Designing an antibody Fv against Sm D1

How does a binder cover exposed hydrophobic side chains when lysines, arginines and asparagines lie right beside them? Burying the first kind is favorable, while polar groups need new partners for the water they lose. This is the problem posed by our target, the Sm domain of the probable small nuclear ribonucleoprotein Sm D1 from Caenorhabditis elegans.

Target sequence: KLVRFLMKLSHETVNIELKNGTQVSGTIMGVDVAMNTHLRAVSMTVKNKEPVKLDTLSIRGNNIRYIILPDPL

Starting Fv: VH: QVQLVQSGAEVKKPGSSVKVSCKASGGDTILSVISWVRQAPGQGLEYLGWILMVNSQTKYNEKFKGRVTITADKSTSTAYMELSSLRSEDTAVYYCARDDVVPEPSEEIQYWGQGTMVTVSS VL: DVVMTQSPLSLPVTLGQPASISCRSSQSLLDSNGDNDLYWFQQRPGQSPRRLIYKASNRDSGVPDRFSGSGSGTDFTLKISRVEAEDVGVYYCMQDHSPIDTFGQGTKLEIK

Here is the predicted structure of the unmutated complex.
Amino acid sequence: KLVRFLMKLSHETVNIELKNGTQVSGTIMGVDVAMNTHLRAVSMTVKNKEPVKLDTLSIRGNNIRYIILPDPL
Amino acid sequence: QVQLVQSGAEVKKPGSSVKVSCKASGGDTILSVISWVRQAPGQGLEYLGWILMVNSQTKYNEKFKGRVTITADKSTSTAYMELSSLRSEDTAVYYCARDDVVPEPSEEIQYWGQGTMVTVSS
Amino acid sequence: DVVMTQSPLSLPVTLGQPASISCRSSQSLLDSNGDNDLYWFQQRPGQSPRRLIYKASNRDSGVPDRFSGSGSGTDFTLKISRVEAEDVGVYYCMQDHSPIDTFGQGTKLEIK
């Protein structure tokens, strides 16, 4: 149910926290049924390190602690 | 599968430098942190510093800042630790360790190299 | 610097009996997510260190369930429910709360 909603959120910029504490901000290119999430225009921050800009990043769904969605307005 | 393979043992004279390599394989070696830790004979573990492979961001233990340089060659997935102005107190086994930023498989695990003995003697 | 203090430093144990190792940090290791930035390592004689526990209480993949970690803030404990011969070695706690990790002094576990 939530996964199907996220699969329709192409173009949205989200914030993702990984189970290891890494923070990821990026624009969704696609999400599959396993919550594998493909992002572009990524800013990634490993805990206690400076942010890194990446063109793309793919995240396995089982590494995701939570996703912070944009305000629904 | 993930492996870290370090360069071989070194015998060095005081005042010289040593450069230890740590070649990573398996998974996404670029989205990883390589840490360097040493252990003098009969002593505990001492942290030297780390490098984030994707952008070569580094941080050093202040005790060693000025003598330790950590670098990376992303094309070969290899990190290097160079220790200069060697003293007899630098005799130790030097280890690299790898933490994946986006782990694969999905379970949390840390990987260690086999260690590199560096002996500093006249 | 975050100072990590272990006790005991030497721990002789009879095979099959429980063992407990304490680690105290000079400041709280609790991060903004509610995780404790405390880790336990085992180093068997002649081998590289091996992480056993991450975030105070979680076992790394492949670590036997006789190892457990507990504690929060500044006081942490590693327990081995039943010591086996293969558990001989030195155990270290470590923190990564600060940008540079620091280790405890180590606890040498021996079979008596």
């Amino acid at each position: 149910k939530l996964v199907r909603f996220l699969m329709k959120l192409s173009h949205e910029t989200v914030n993702i926290e990984l189970k290891n504490g890494t923070q990821v901000s990026g624009t969704i290119m696609g999400v599959d049924v396993a919550m594998n999430t493909h992002l572009r225009a990524v800013s990634m921050t490993v805990k206690n390190k400076e942010p890194v800009k990446l063109d793309t990043l793919s995240i396995r769904g089982n590494n995701i602690r939570y996703i912070i969605l944009p305000d629904p307005l | 599968q993930v492996q870290l393979v370090q360069s071989g043992a070194e015998v060095k004279k005081p005042g010289s430098s040593v450069k230890v390599s740590c070649k990573a394989s398996g998974g996404d070696t670029i989205l990883s942190v390589i840490s360097w830790v040493r252990q003098a004979p009969g002593q505990g573990l001492e942290y030297l510093g780390w490098i984030l492979m994707v952008n070569s961001q580094t941080k050093y233990n202040e005790k060693f800042k000025g003598r330790v340089t950590i670098t990376a060659d992303k094309s070969t997935s290899t990190a290097y630790m160079e220790l200069s102005s060697l003293r007899s107190e630098d005799t130790a086994v030097y280890y690299c360790a790898r933490d994946d930023v986006v782990p694969e498989p999905s379970e949390e695990i840390q990987y260690w190299g086999q260690g590199t003995m560096v002996t500093v003697s006249s | 610097d975050v100072v990590m203090t272990q006790s005991p430093l030497s721990l002789p144990v009879t095979l099959g009996q429980p063992a407990s190792i304490s680690c105290r940090s000079s400041q709280s290791l609790l991060d903004s997510n509610g995780d404790n930035d405390l880790y336990w390592f085992q180093q068997r004689p002649g081998q590289s260190p091996r992480r056993l526990i991450y975030k105070a209480s979680n076992r790394d993949s492949g670590v036997p369930d006789r190892f457990s970690g507990s504690g929060s803030g500044t006081d942490f404990t590693l327990k081995i429910s039943r010591v086996e011969a293969e558990d001989v070695g030195v155990y270290y706690c470590m923190q990564d709360h600060s940008p540079i990790d620091t280790f405890g002094q180590g606890t040498k576990l021996e079979i008596k």

Every structure and outcome here is a computed prediction, untested by experiment. Binder residues are marked VH or VL and numbered sequentially along each chain. Each variant is built on the current lead, initially the starting Fv.

Variant 1 makes VL P99S in CDR-L3, where the proline has no stable target contact. I'd call it neutral for predicted binding. The serine only grazes target N48, and the edit is not kept.

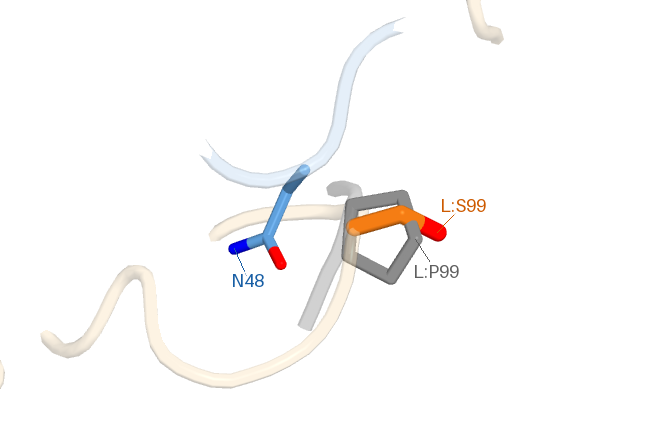
VL P99S near target N48, with the old side chain gray, the new one orange and the target residue blue. Throughout, dashed lines are the polar contacts of just the one model drawn; the text follows the consensus of the predictions, so the two can differ.

Variant 2 makes VH V33Y in CDR-H1, where the valine rests against target K49. Compared with the current lead, it ranks lower for predicted binding. No reliable bound arrangement emerges, so we can only infer that the ring is too bulky here.

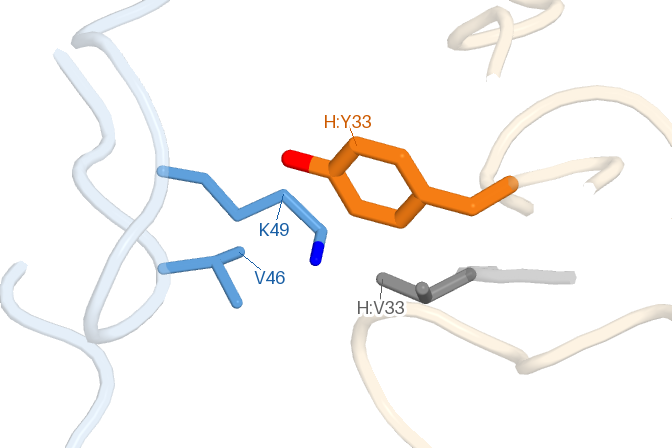
VH V33Y with target V46 and K49.

Variant 3 combines VH S32T in CDR-H1 with VH P105T and S106A in CDR-H3. Of the old residues, only VH S106 reaches the target, brushing N62. If you make these edits, predicted binding rises sharply, and this becomes the current lead. VH T32 makes no lasting contact, VH T105 lightly meets target N62 and N63, and VH A106 brushes target N62. VH V101 also gains a backbone hydrogen bond to target T22. Replacing proline may let the loop settle better, but no single edit can take the credit.

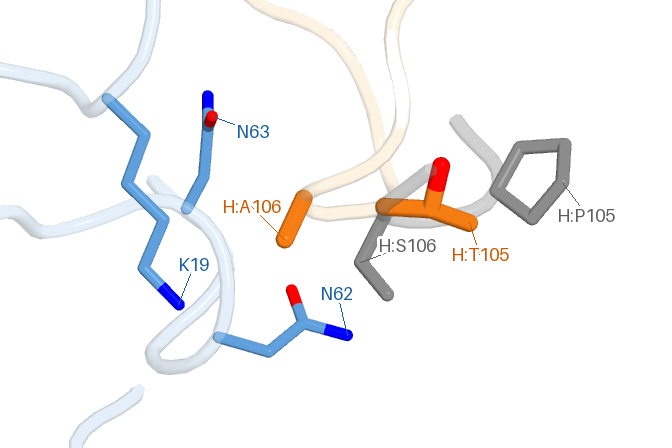
VH P105T and S106A with target K19, N62 and N63.

Variant 4 makes VL K55D in CDR-L2, where the lysine sits near another positive charge, target K47. The predicted change in binding is a large decrease. The aspartate does form a salt bridge with target K47, but VL D31 loses its own. VH V54 also leaves target V52, and VH Q57 loses its hydrogen bond to the backbone of target E50. Another carboxylate in an already acidic region may shift the whole fit.

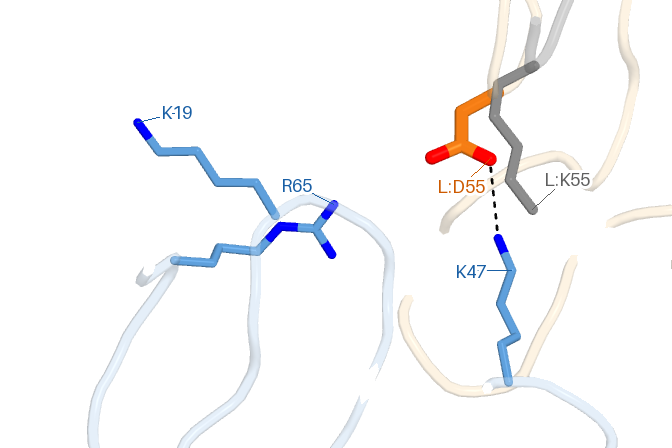
VL K55D with target K19, K47 and R65.

Variant 5 makes VL S98T in CDR-L3, at a serine with no consistent target contact. I'd call this a predicted winner, and it becomes the current lead. The threonine just reaches target N48, while neighboring VL H97 gains a backbone hydrogen bond to that residue. The branched side chain plausibly steadies the loop.

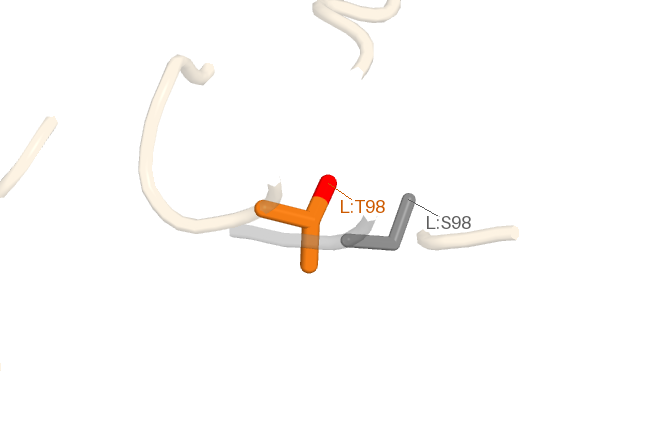
VL S98T, with no target residue near enough to draw.

Variant 6 makes VH I30L in CDR-H1, where the isoleucine does not engage the target. It ranks about level with the current lead for predicted binding and is set aside. The leucine stays unengaged too. New packing of VH N55 with target V52, and of VH V102 with target I59, brings no evident benefit.

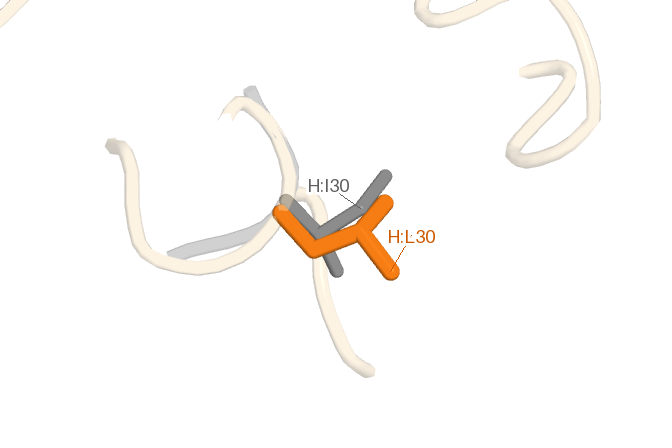
VH I30L, with no target residue near enough to draw.

Variant 7 makes VL D60L in CDR-L2, another position without a stable target contact. If you make this edit, predicted binding goes up, and we carry it forward in the current lead. The leucine stays off the target, yet VH T105 and A106 gain backbone hydrogen bonds to target N63, and VH V102 meets target I59. The salt bridge from VL D31 to target K47 disappears. The effect seems indirect, and the contacts do not explain how it arises.

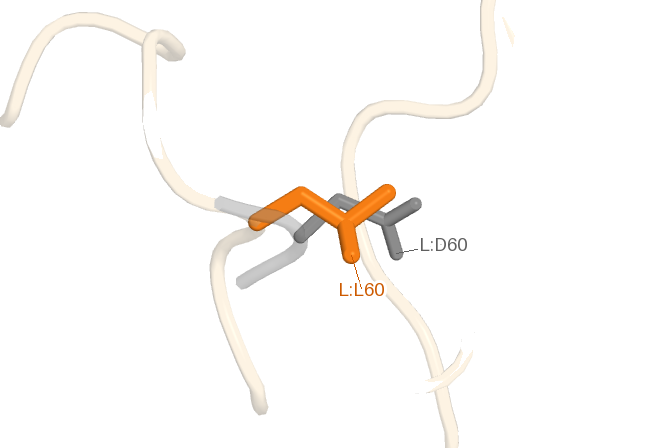
VL D60L, with no target residue near enough to draw.

Variant 8 makes VH W50Y in CDR-H2, where the tryptophan lies against target K49. The predicted change in binding is negligible, so tryptophan stays. Tyrosine covers the same lysine while other contacts come and go, suggesting that either ring can shelter its hydrocarbon stem.

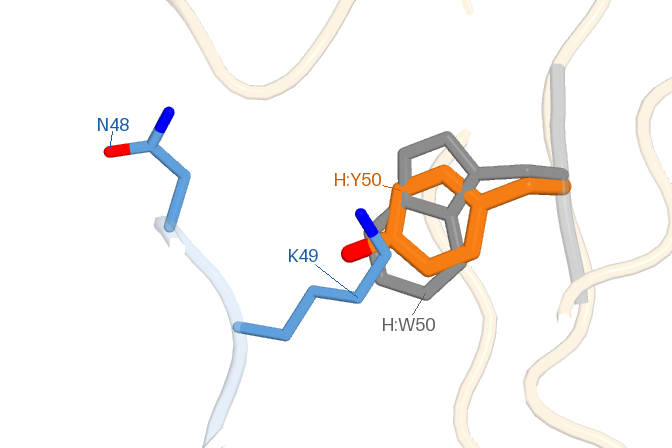
VH W50Y with target N48 and K49.

Variant 9 combines VH T32S, VH A106G and VL P99S. In the current lead, VH T32 has no target partner, VH A106 makes a backbone hydrogen bond to target N63, and VL P99 now rests on target N48. The variant ranks lower for predicted binding. Glycine keeps the hydrogen bond, VH S32 stays unengaged, and VL S99 only skims target N48. Hydrophobic contacts from VH L31 to target L54 and from VH V102 to target I59 are lost. Extra loop flexibility could be responsible, though the edits are not separated here.

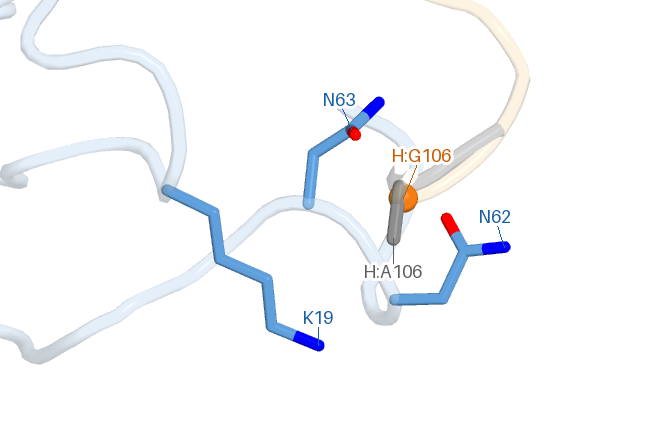
VH A106G with target K19, N62 and N63.

Variant 10 makes VL P99S alone, replacing the proline that rests on target N48. I'd call it neutral for predicted binding, and it is not kept. The contact becomes lighter, and target K47 trades its salt bridge with VL D96 for one with VL D31. This edit alone therefore does not account for the previous loss.

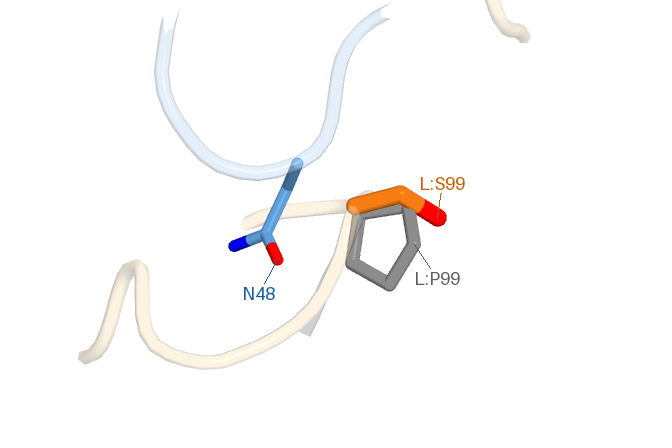
VL P99S with target N48.

Variant 11 makes VH A106S, at the alanine with a backbone hydrogen bond to target N63. If you restore this serine, predicted binding stays put, as does the current lead. Serine makes only glancing contact with target K19, N62 and N63. Alanine thus seems unnecessary for retaining the gain from variant 3.

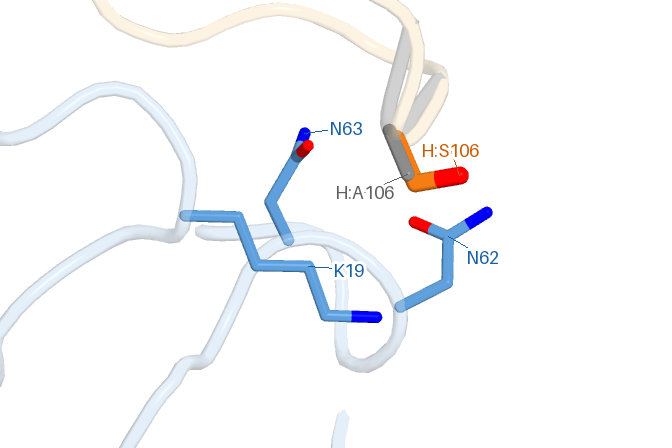
VH A106S with target K19, N62 and N63.

Variant 12 combines VH T32S, V33T and A106S. The old threonine has no target partner, the valine touches target K49, and the alanine bonds to target N63. The predicted change in binding is essentially none, and nothing is kept. VH T33 still touches target K49, VH S32 stays unengaged, and VH S106 makes the same glancing contacts. Threonine is shaped like valine, so size may matter most at VH 33. Two edits from variant 3 are undone here, which points toward VH P105T without isolating it.

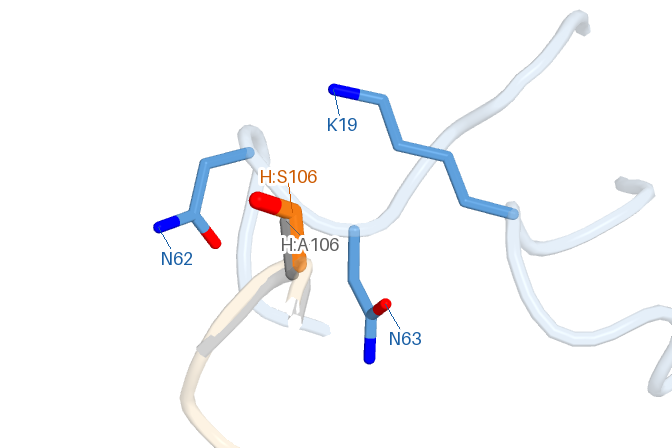
VH A106S with target K19, N62 and N63.

Variant 13 makes VH V101Q in CDR-H3. The valine nestles against target M44 and V46 and makes backbone hydrogen bonds to target N20 and T22. I'd call this a loser for predicted binding, by a wide margin. The complex can no longer be modelled with confidence. A longer, polar side chain probably suits this hydrophobic patch poorly and may disrupt the backbone bonds as well.

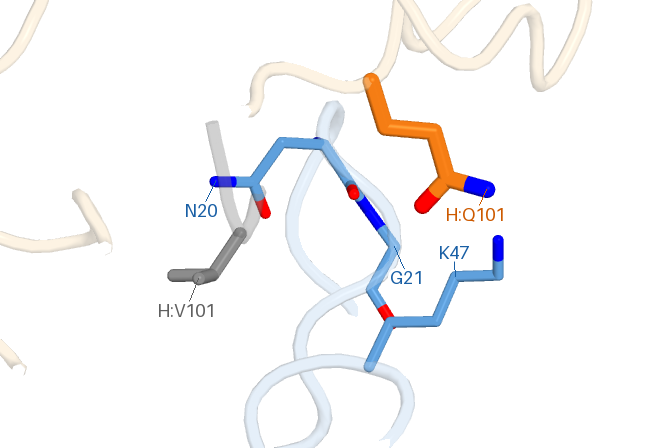
VH V101Q with target N20, G21 and K47, the old binder overlaid on the new pose.

Variant 14 makes VL K55N, replacing the lysine near target K47. Against the current lead it ranks about equally for predicted binding, so lysine stays. Asparagine makes no lasting target contact. Since neither removing nor reversing the charge helps, the apparent repulsion probably costs little.

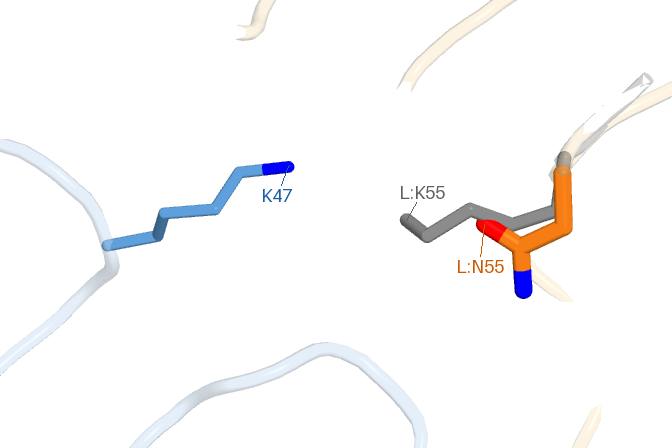
VL K55N with target K47.

Variant 15 makes VH E104Q in CDR-H3, where the glutamate skims target R60, N62 and N63. If you make this edit, predicted binding holds steady, and the current lead stands. Glutamine lies along target R60, while VH V102 and P103 lose some packing. The negative charge appears dispensable despite the nearby arginine.

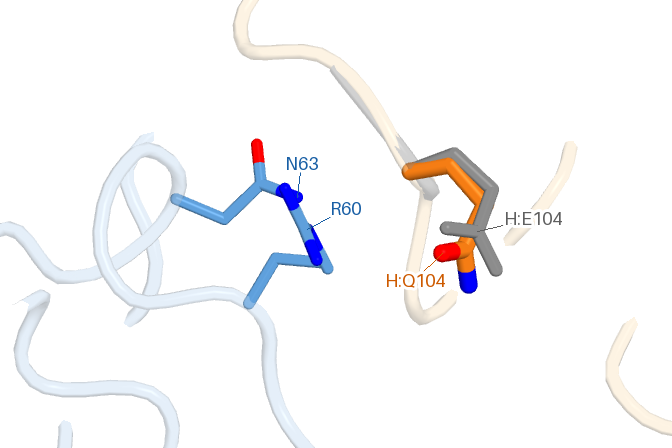
VH E104Q with target R60 and N63.

Variant 16 combines VH L52V in CDR-H2, VH A106Q in CDR-H3 and VL N33K in CDR-L1. The leucine brushes target V46 and V52, the alanine bonds to target N63, and the asparagine hydrogen-bonds to target E17 while leaning on target R65. The predicted change in binding is a large decrease. Yet VH V52 meets target K49, VH Q106 adds a hydrogen bond to target K19, and VL K33 forms a salt bridge with target E17 and a hydrogen bond to target Y66. Meanwhile, VH Q57 loses its packing with target K49, VH P103 its packing with target N63, and VH T105 its backbone bond to target N63. The new polar pairs may not repay the cost of shedding water, but we cannot blame any one edit.

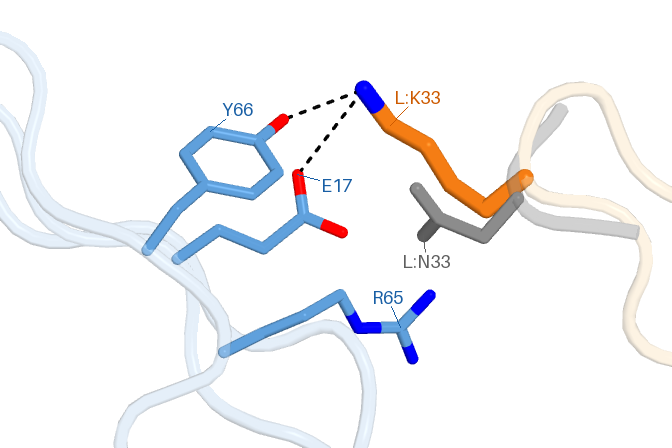
VL N33K with target E17, R65 and Y66.

Variant 17 makes VH T105Y, where the threonine has a backbone hydrogen bond to target N63. I'd call it neutral for predicted binding, and threonine stays. Tyrosine merely grazes that asparagine. With such different side chains tolerated, what matters here may simply be the absence of proline.

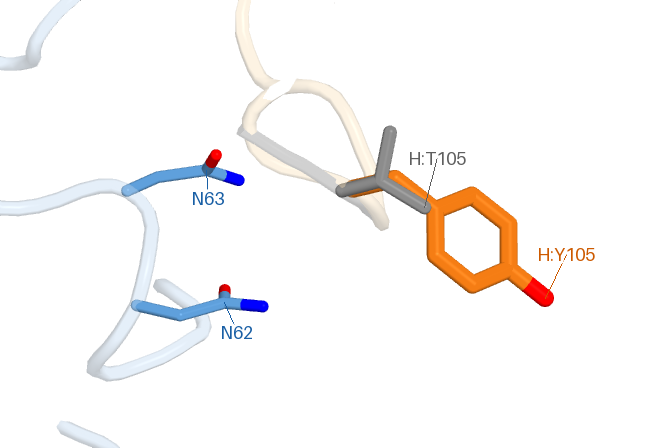
VH T105Y with target N62 and N63.

Variant 18 makes VH E104D, shortening the glutamate that skims target R60, N62 and N63. It ranks about level with the current lead for predicted binding and is not kept. Aspartate settles against target R60, while VH T105 and A106 lose their backbone bonds to target N63. Those bonds appear either inexpensive to lose or compensated elsewhere.

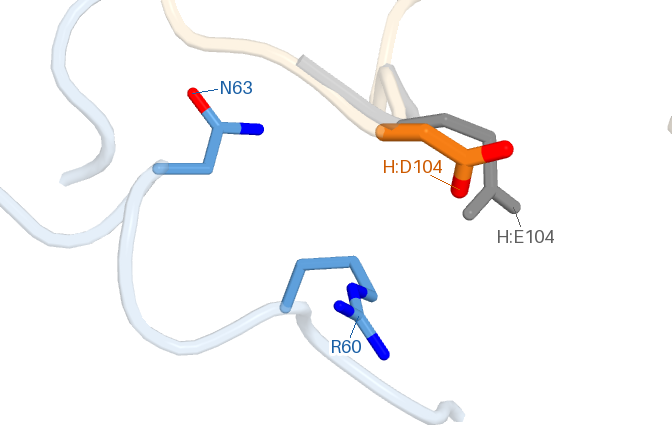
VH E104D with target R60 and N63.

The best design overall is variant 7, carrying VH S32T, P105T and S106A with VL S98T and D60L. Its predicted binding is far better than that of the starting Fv, and its interface is modelled with confidence.

Final Fv: VH: QVQLVQSGAEVKKPGSSVKVSCKASGGDTILTVISWVRQAPGQGLEYLGWILMVNSQTKYNEKFKGRVTITADKSTSTAYMELSSLRSEDTAVYYCARDDVVPETAEEIQYWGQGTMVTVSS VL: DVVMTQSPLSLPVTLGQPASISCRSSQSLLDSNGDNDLYWFQQRPGQSPRRLIYKASNRLSGVPDRFSGSGSGTDFTLKISRVEAEDVGVYYCMQDHTPIDTFGQGTKLEIK

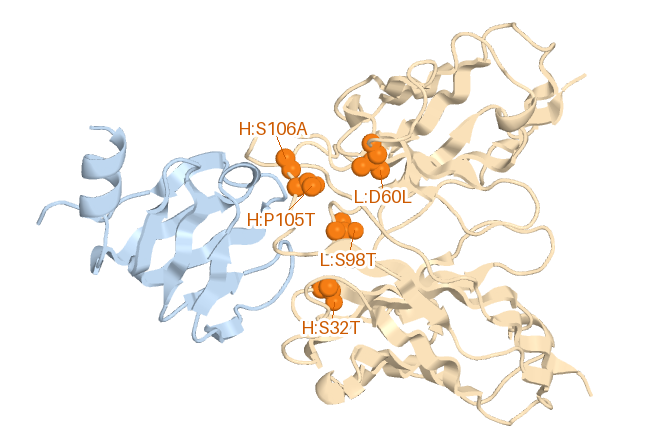
The final complex, with the target pale blue, the binder pale orange and side chains that differ from the start as orange spheres.

What does this target want from a binder? The predictions favor a compact hydrophobic residue at VH 101 against target M44 and V46, with backbone hydrogen bonds to target N20 and T22. VH V102 extends the hydrophobic cover to target L18, L57 and I59, and VH L31 to target M44 and L54. Target K49 is suited by a small branched residue at VH 33 and an aromatic ring at VH 50.

On the polar side, the favored design pairs VL D37 and D96 with target K47, VL D35 with target R65, and VL N33 with target E17. The predictions also favor threonine at VL 98, leucine at VL 60 and probably a residue other than proline at VH 105, while VH 104 accepts glutamate, glutamine or aspartate. They argue against a bulky ring at VH 33, glutamine at VH 101 and aspartate at VL 55, and more tentatively against loosening several loops or adding several long polar side chains at once. Judge any new salt bridge by what happens to the rest of the modelled interface.